A glycine sits in a short helix on the surface of our target, and with no side chain to cover it, its backbone lies open to a partner. Next to it is a lysine, and nearby are a glutamate, a few small hydrophobic residues and a stretch of strand. The target is a DUF952 domain-containing protein from Alphaproteobacteria, and the binder is a nanobody. Every structure and binding outcome here is a computational estimate, and none has been measured.

Here is the target: MERAFVYKLLTEEEWQAAESVGHAASALDQADGYIHLSTRAQLAETARRHFSGRGRIRLLEFDSAVLAPLRWEPSRGGDIFPHLYGPLEIGKAQAGWWLEPDKDGAPGLPEDLQ

And here is the starting nanobody: QVQLVESGGGLVQAGGSLRLSCAASGSIFSIYNMGWYRQAPGKQRDFLAVITSSGSTSYADSVKGRFTISRDNAKNTAYLQMNSLKVEDTAVYYCAAWNINVPNSRYWGQGTQVTVSS

Residues are numbered sequentially along each chain, not by an antibody scheme. Each round mutates the best nanobody so far, which I call the template.

Round one pairs N33Y in CDR1 with R106S in CDR3. Both original residues hydrogen-bond to the target's backbone, N33 at our glycine, G91, and R106 at Q94. The pair is predicted to impair binding severely, and no reliable complex emerges. A tyrosine may crowd the glycine and a serine may fall short of the strand, but we cannot separate the two.

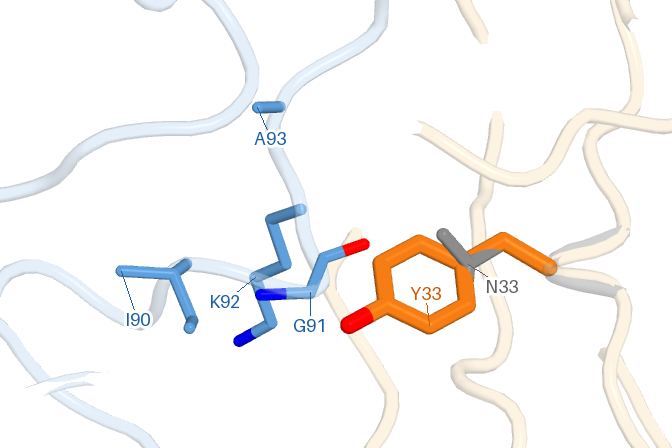
N33Y is overlaid on the template's pose near target I90, G91, K92 and A93, with the old side chain gray, the new one orange and target residues blue. These views use one predicted model apiece and draw its polar contacts as dashes; only those that persist from model to model count as bonds in the text.

Round two makes N101S, shortening a CDR3 asparagine that hydrogen-bonds to target R58. Predicted binding is essentially unchanged, and the template stays. The serine bonds to target E19 instead, while binder S56 and S58 gain bonds to target K92, and N33 settles against the glycine. These gains may offset the lost bond.

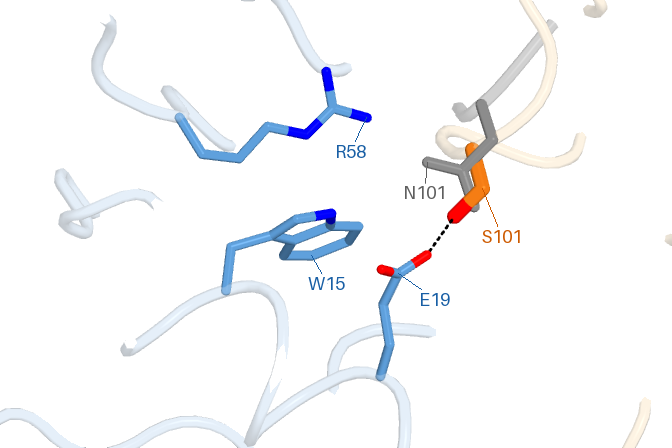
N101S is shown with target W15, E19 and R58.

In round three, N33K and N101R replace the asparagines that bond to target G91 and R58. The calculation strongly disfavors them and cannot place the nanobody with confidence. Both new side chains are long and positive, so crowding or repulsion near target K92 and R58 is plausible.

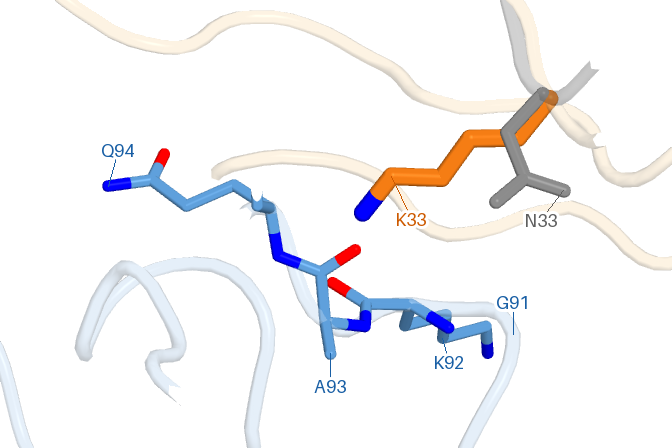
N33K is overlaid on the template's pose beside target G91, K92, A93 and Q94.

Round four combines N33R, again facing the glycine, with S58Q in CDR2, where the serine bonds to the backbone of target V66 and rests against K92. This variant underperforms badly in silico. Its docking is uncertain, perhaps because two short links to the target's backbone now have much longer side chains in their place.

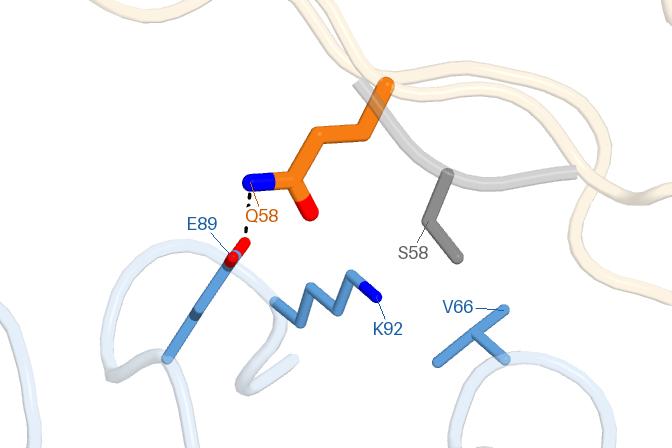
S58Q appears with target V66, E89 and K92.

Round five brings S53R in CDR2 and V102I in CDR3, where neither original residue keeps steady contact with the target. Together they are predicted to improve binding, and both enter the template. The new residues make no lasting contact either, so the contacts do not explain the gain, and neither mutation can claim it alone.

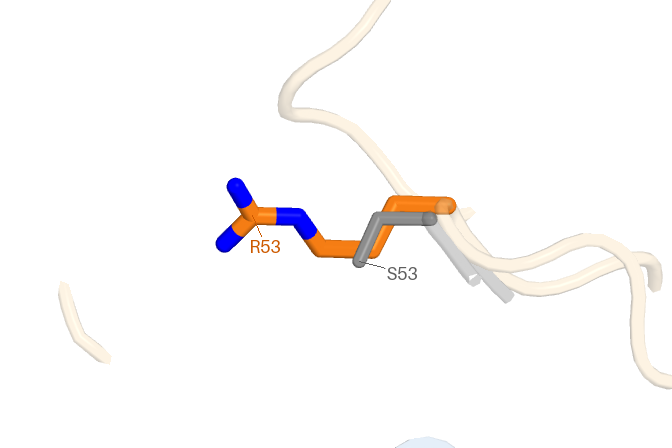
S53R is shown with no target residue close enough to draw.

Round six tries S58V alone. The serine lies against target V66 and K92 and bonds to the V66 backbone. The mutation is predicted to diminish binding sharply, leaving no dependable model of the complex. Valine is only a little larger, but it is branched and lacks a hydroxyl, which suggests this spot needs a compact hydrogen-bonding group.

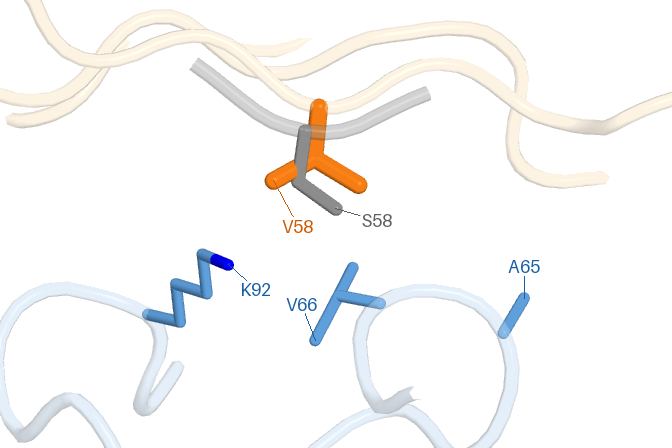
S58V is drawn with target A65, V66 and K92.

In round seven we have I100W. This CDR3 isoleucine nestles against target A93 and A95 while its backbone bonds to R58. Tryptophan is heavily disfavored by the calculation, and the nanobody finds no convincing position. The likely reason is that an indole ring needs more room than this patch offers.

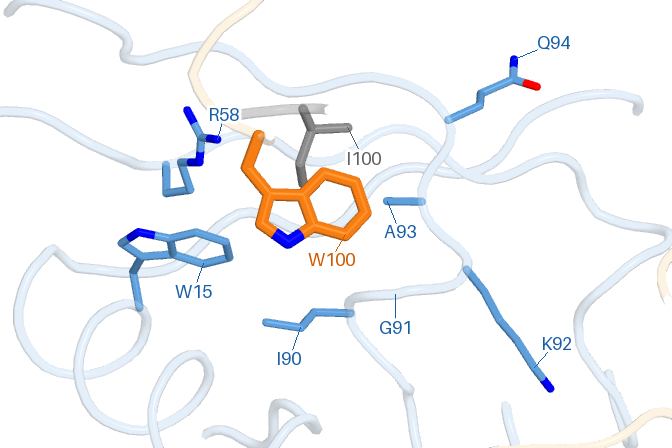
I100W is shown among target W15, R58 and I90 through Q94.

Round eight, S56G, removes a CDR2 side chain that hydrogen-bonds to target E89. The variant underperforms the template in silico. Glycine makes no stable contact here, so the missing hydroxyl is the simplest explanation, though a looser loop could contribute.

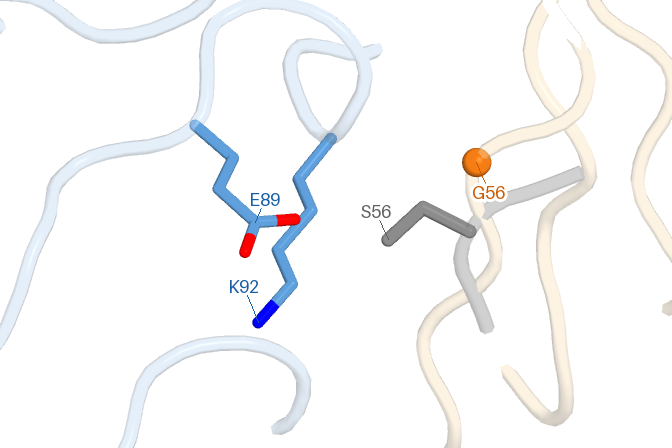
S56G appears beside target E89 and K92.

Round nine changes two neighbors, I100Q and N101F. Both original residues bond to target R58, and the isoleucine also covers A93 and A95. The combination is predicted to impair binding greatly, and gives no trustworthy arrangement. A polar amide on a hydrophobic patch could be responsible, as could a ring with no hydrogen-bonding group for the arginine.

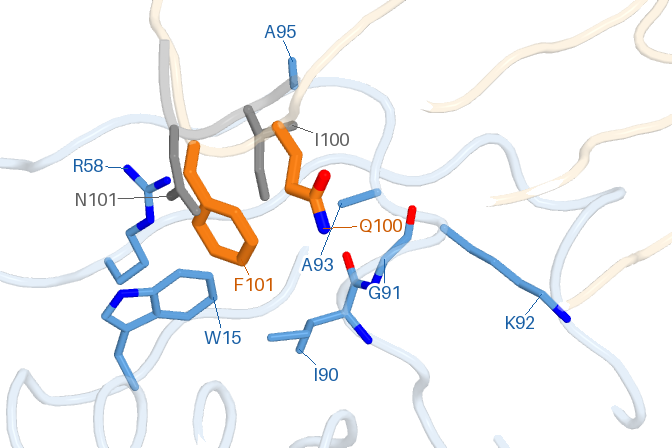
I100Q and N101F are overlaid on the template's pose among target residues including W15, R58, A93 and A95.

Round ten makes Y59F and R106K. In the current template, these residues only graze target A65 and Q94, respectively. The calculation has no real preference, so we keep the template. The replacements stay just as peripheral, suggesting that neither the tyrosine's hydroxyl nor the arginine's guanidinium is essential.

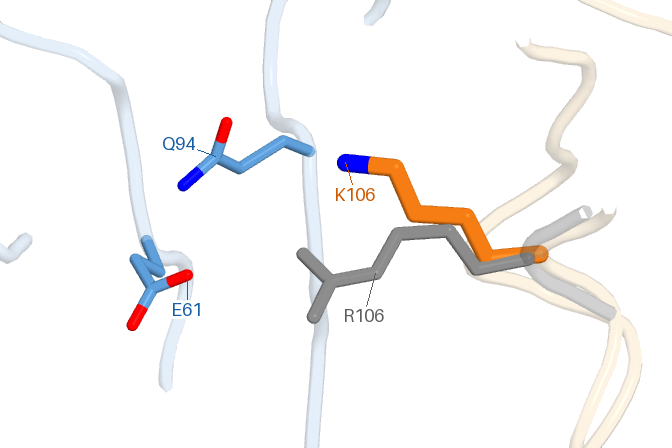
R106K is drawn with target E61 and Q94.

Round eleven introduces S56Y, at the serine that bonds to target E89, and I100F, at the isoleucine over target A93 and A95. In silico, the pair underperforms by a wide margin, with no well-defined complex. Excess bulk at position 100 would fit the tryptophan result, but the serine's bond may be lost too.

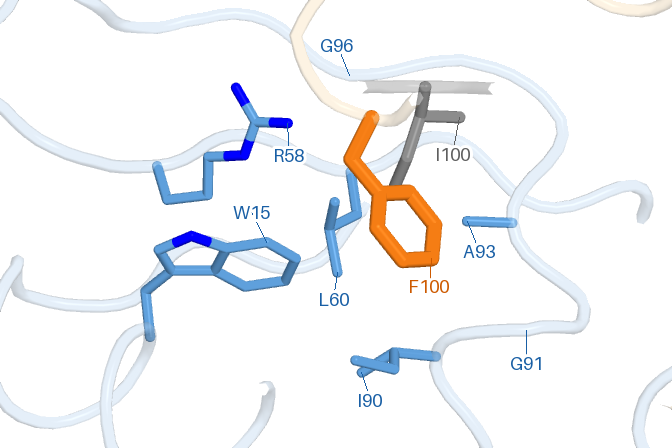
I100F is shown with target residues including W15, R58, L60, I90 and A93.

In round twelve, N101Y replaces the asparagine bonded to target R58. It is predicted to diminish binding. Yet the tyrosine leans on target W15 and E19 and bonds to E19, while binder R106 gains packing and a bond at target Q94. More contacts need not mean a better design. Serine also gave up the arginine without a net penalty, so the cost here may lie in accommodating the ring.

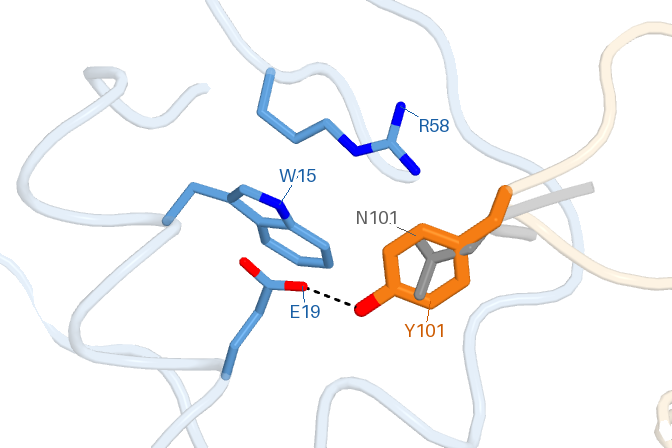
N101Y appears with target W15, E19 and R58.

Round thirteen is V50L, at a CDR2 valine that just brushes target K92. Leucine outperforms valine in silico and joins the template. It now packs against both V66 and K92 of the target. One extra carbon probably lets it fill a gap between that valine and the hydrocarbon stem of the lysine.

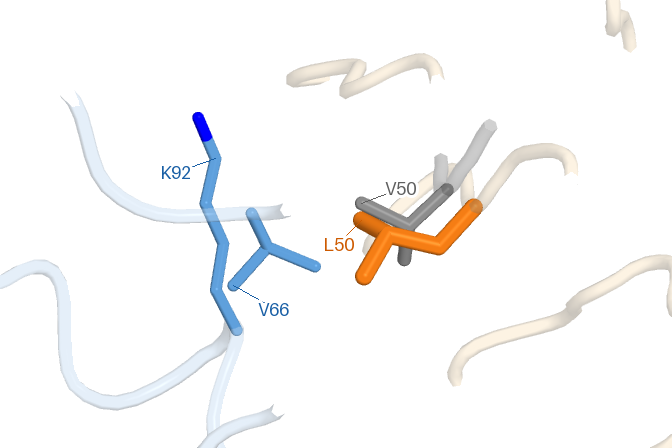
V50L is shown with target V66 and K92.

Round fourteen, Y59E, puts a negative charge where the tyrosine skims target A65. Predicted binding holds about level, and the mutation is not carried forward. The glutamate's contact is equally faint, so this position seems to lie at the tolerant rim of the interface.

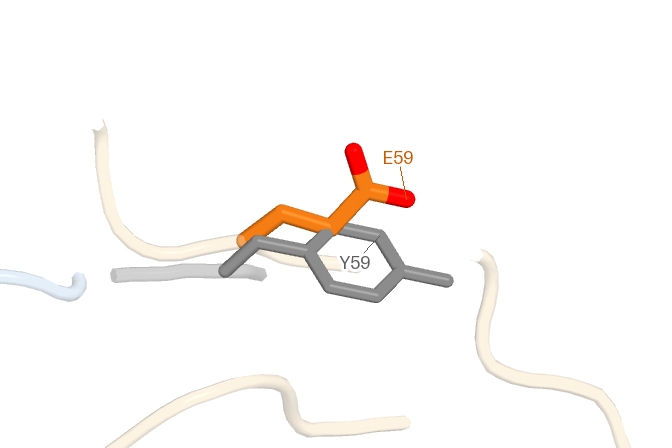
Y59E is drawn with no target residue in range.

Round fifteen combines W98I and R106L in CDR3. The tryptophan bonds to the backbone of target A93 and lies against Q94, whose backbone bonds to the arginine in this template. The calculation strongly disfavors the pair and yields no credible docking. Neither aliphatic side chain can donate a hydrogen bond, which may release this stretch of backbone, though each mutation's share is unknown.

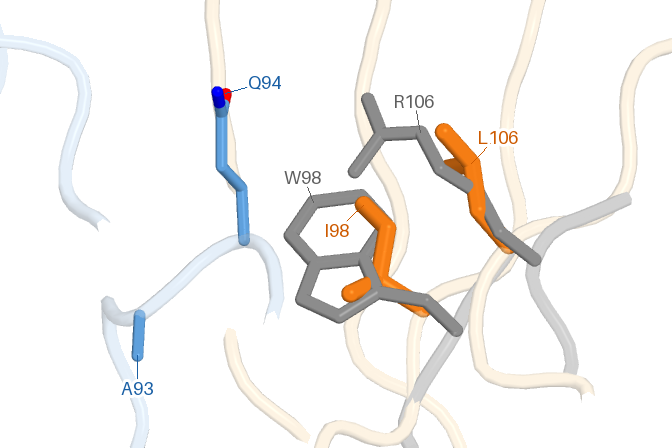
W98I and R106L are overlaid on the template's pose beside target A93 and Q94.

Round sixteen makes N33F and N101L. The first asparagine bonds to target G91, and the second now reaches both E19 and R58. These mutations are predicted to impair binding drastically, and the complex is left unresolved. Both put nonpolar groups opposite polar partners, a likely penalty at either site.

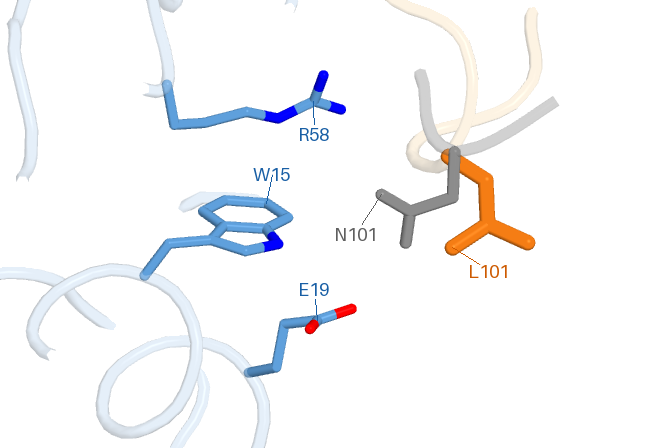
N101L is overlaid on the template's pose near target W15, E19 and R58.

Round seventeen pairs N33Y, opposite the glycine, with T57E, at a CDR2 threonine whose backbone bonds to target K92. The variant greatly underperforms in silico and cannot be positioned reliably. A backbone bond could survive a side-chain swap, so suspicion falls on the tyrosine, although the glutamate is not cleared.

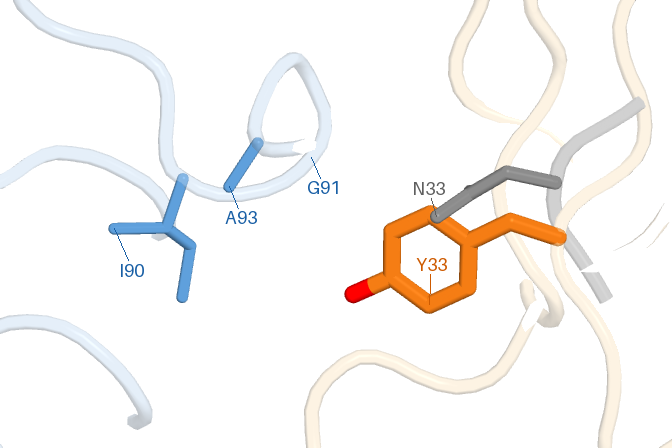
N33Y is shown with target I90, G91 and A93.

Round eighteen makes N33T, at that same asparagine bonded to the backbone of target G91. It is predicted to boost binding, and the variant becomes the template. Threonine keeps the bond, so the contacts alone do not explain the gain. Perhaps its shorter, less flexible side chain presents a donor more easily in a tight space.

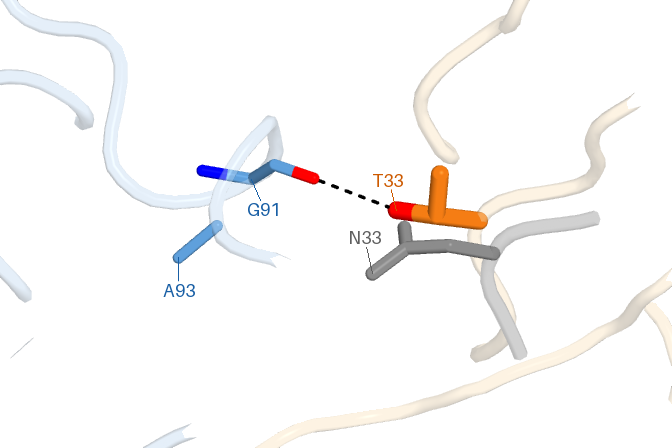
N33T appears with target G91 and A93.

The best design overall therefore carries N33T, V50L, S53R and V102I. It far outperforms the starting nanobody in silico, and its interface is predicted with confidence.

Here is its sequence: QVQLVESGGGLVQAGGSLRLSCAASGSIFSIYTMGWYRQAPGKQRDFLALITRSGSTSYADSVKGRFTISRDNAKNTAYLQMNSLKVEDTAVYYCAAWNINIPNSRYWGQGTQVTVSS

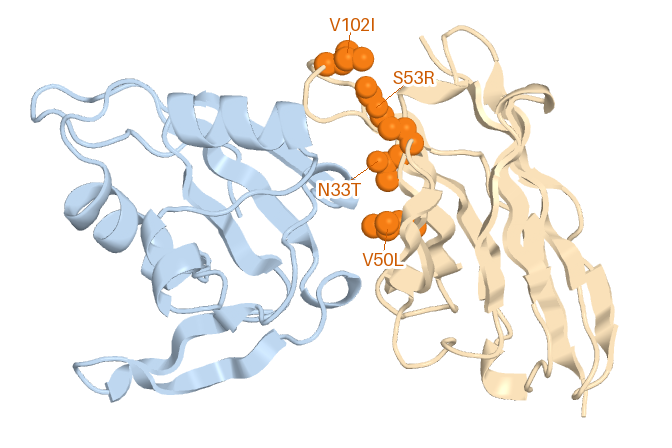
The final complex shows the target in pale blue and the binder in pale orange, with side chains that differ from the start as orange spheres.

So what does this target want from a binder? The predictions favor small hydroxyl side chains at close range: binder T33 to the backbone of target G91, binder S58 to the backbone of V66 and to K92, and binder S56 to E89. Around these bonds they favor snug packing, especially a leucine at position 50 against target V66 and K92. Binder F47 and T52 extend that packing in the model, though neither is varied here, and the backbone of T57 also holds the lysine.

In CDR3, the predictions favor isoleucine at 100 over target A93 to A95, and a small polar residue at 101, where asparagine reaches both E19 and R58. They also support keeping tryptophan at 98 against target A93 and Q94, although that evidence comes from a double mutation. Binder position 59 appears forgiving.

What they disfavor is losing the hydroxyl at binder position 56 or 58, or placing an aromatic ring at 100 or 101. Large residues at 33 also look worth avoiding, with the caution that each comes alongside a second mutation. Where this target exposes its backbone, the predictions favor meeting it with a hydrogen bond, and adding bulk only where there seems to be a gap to fill.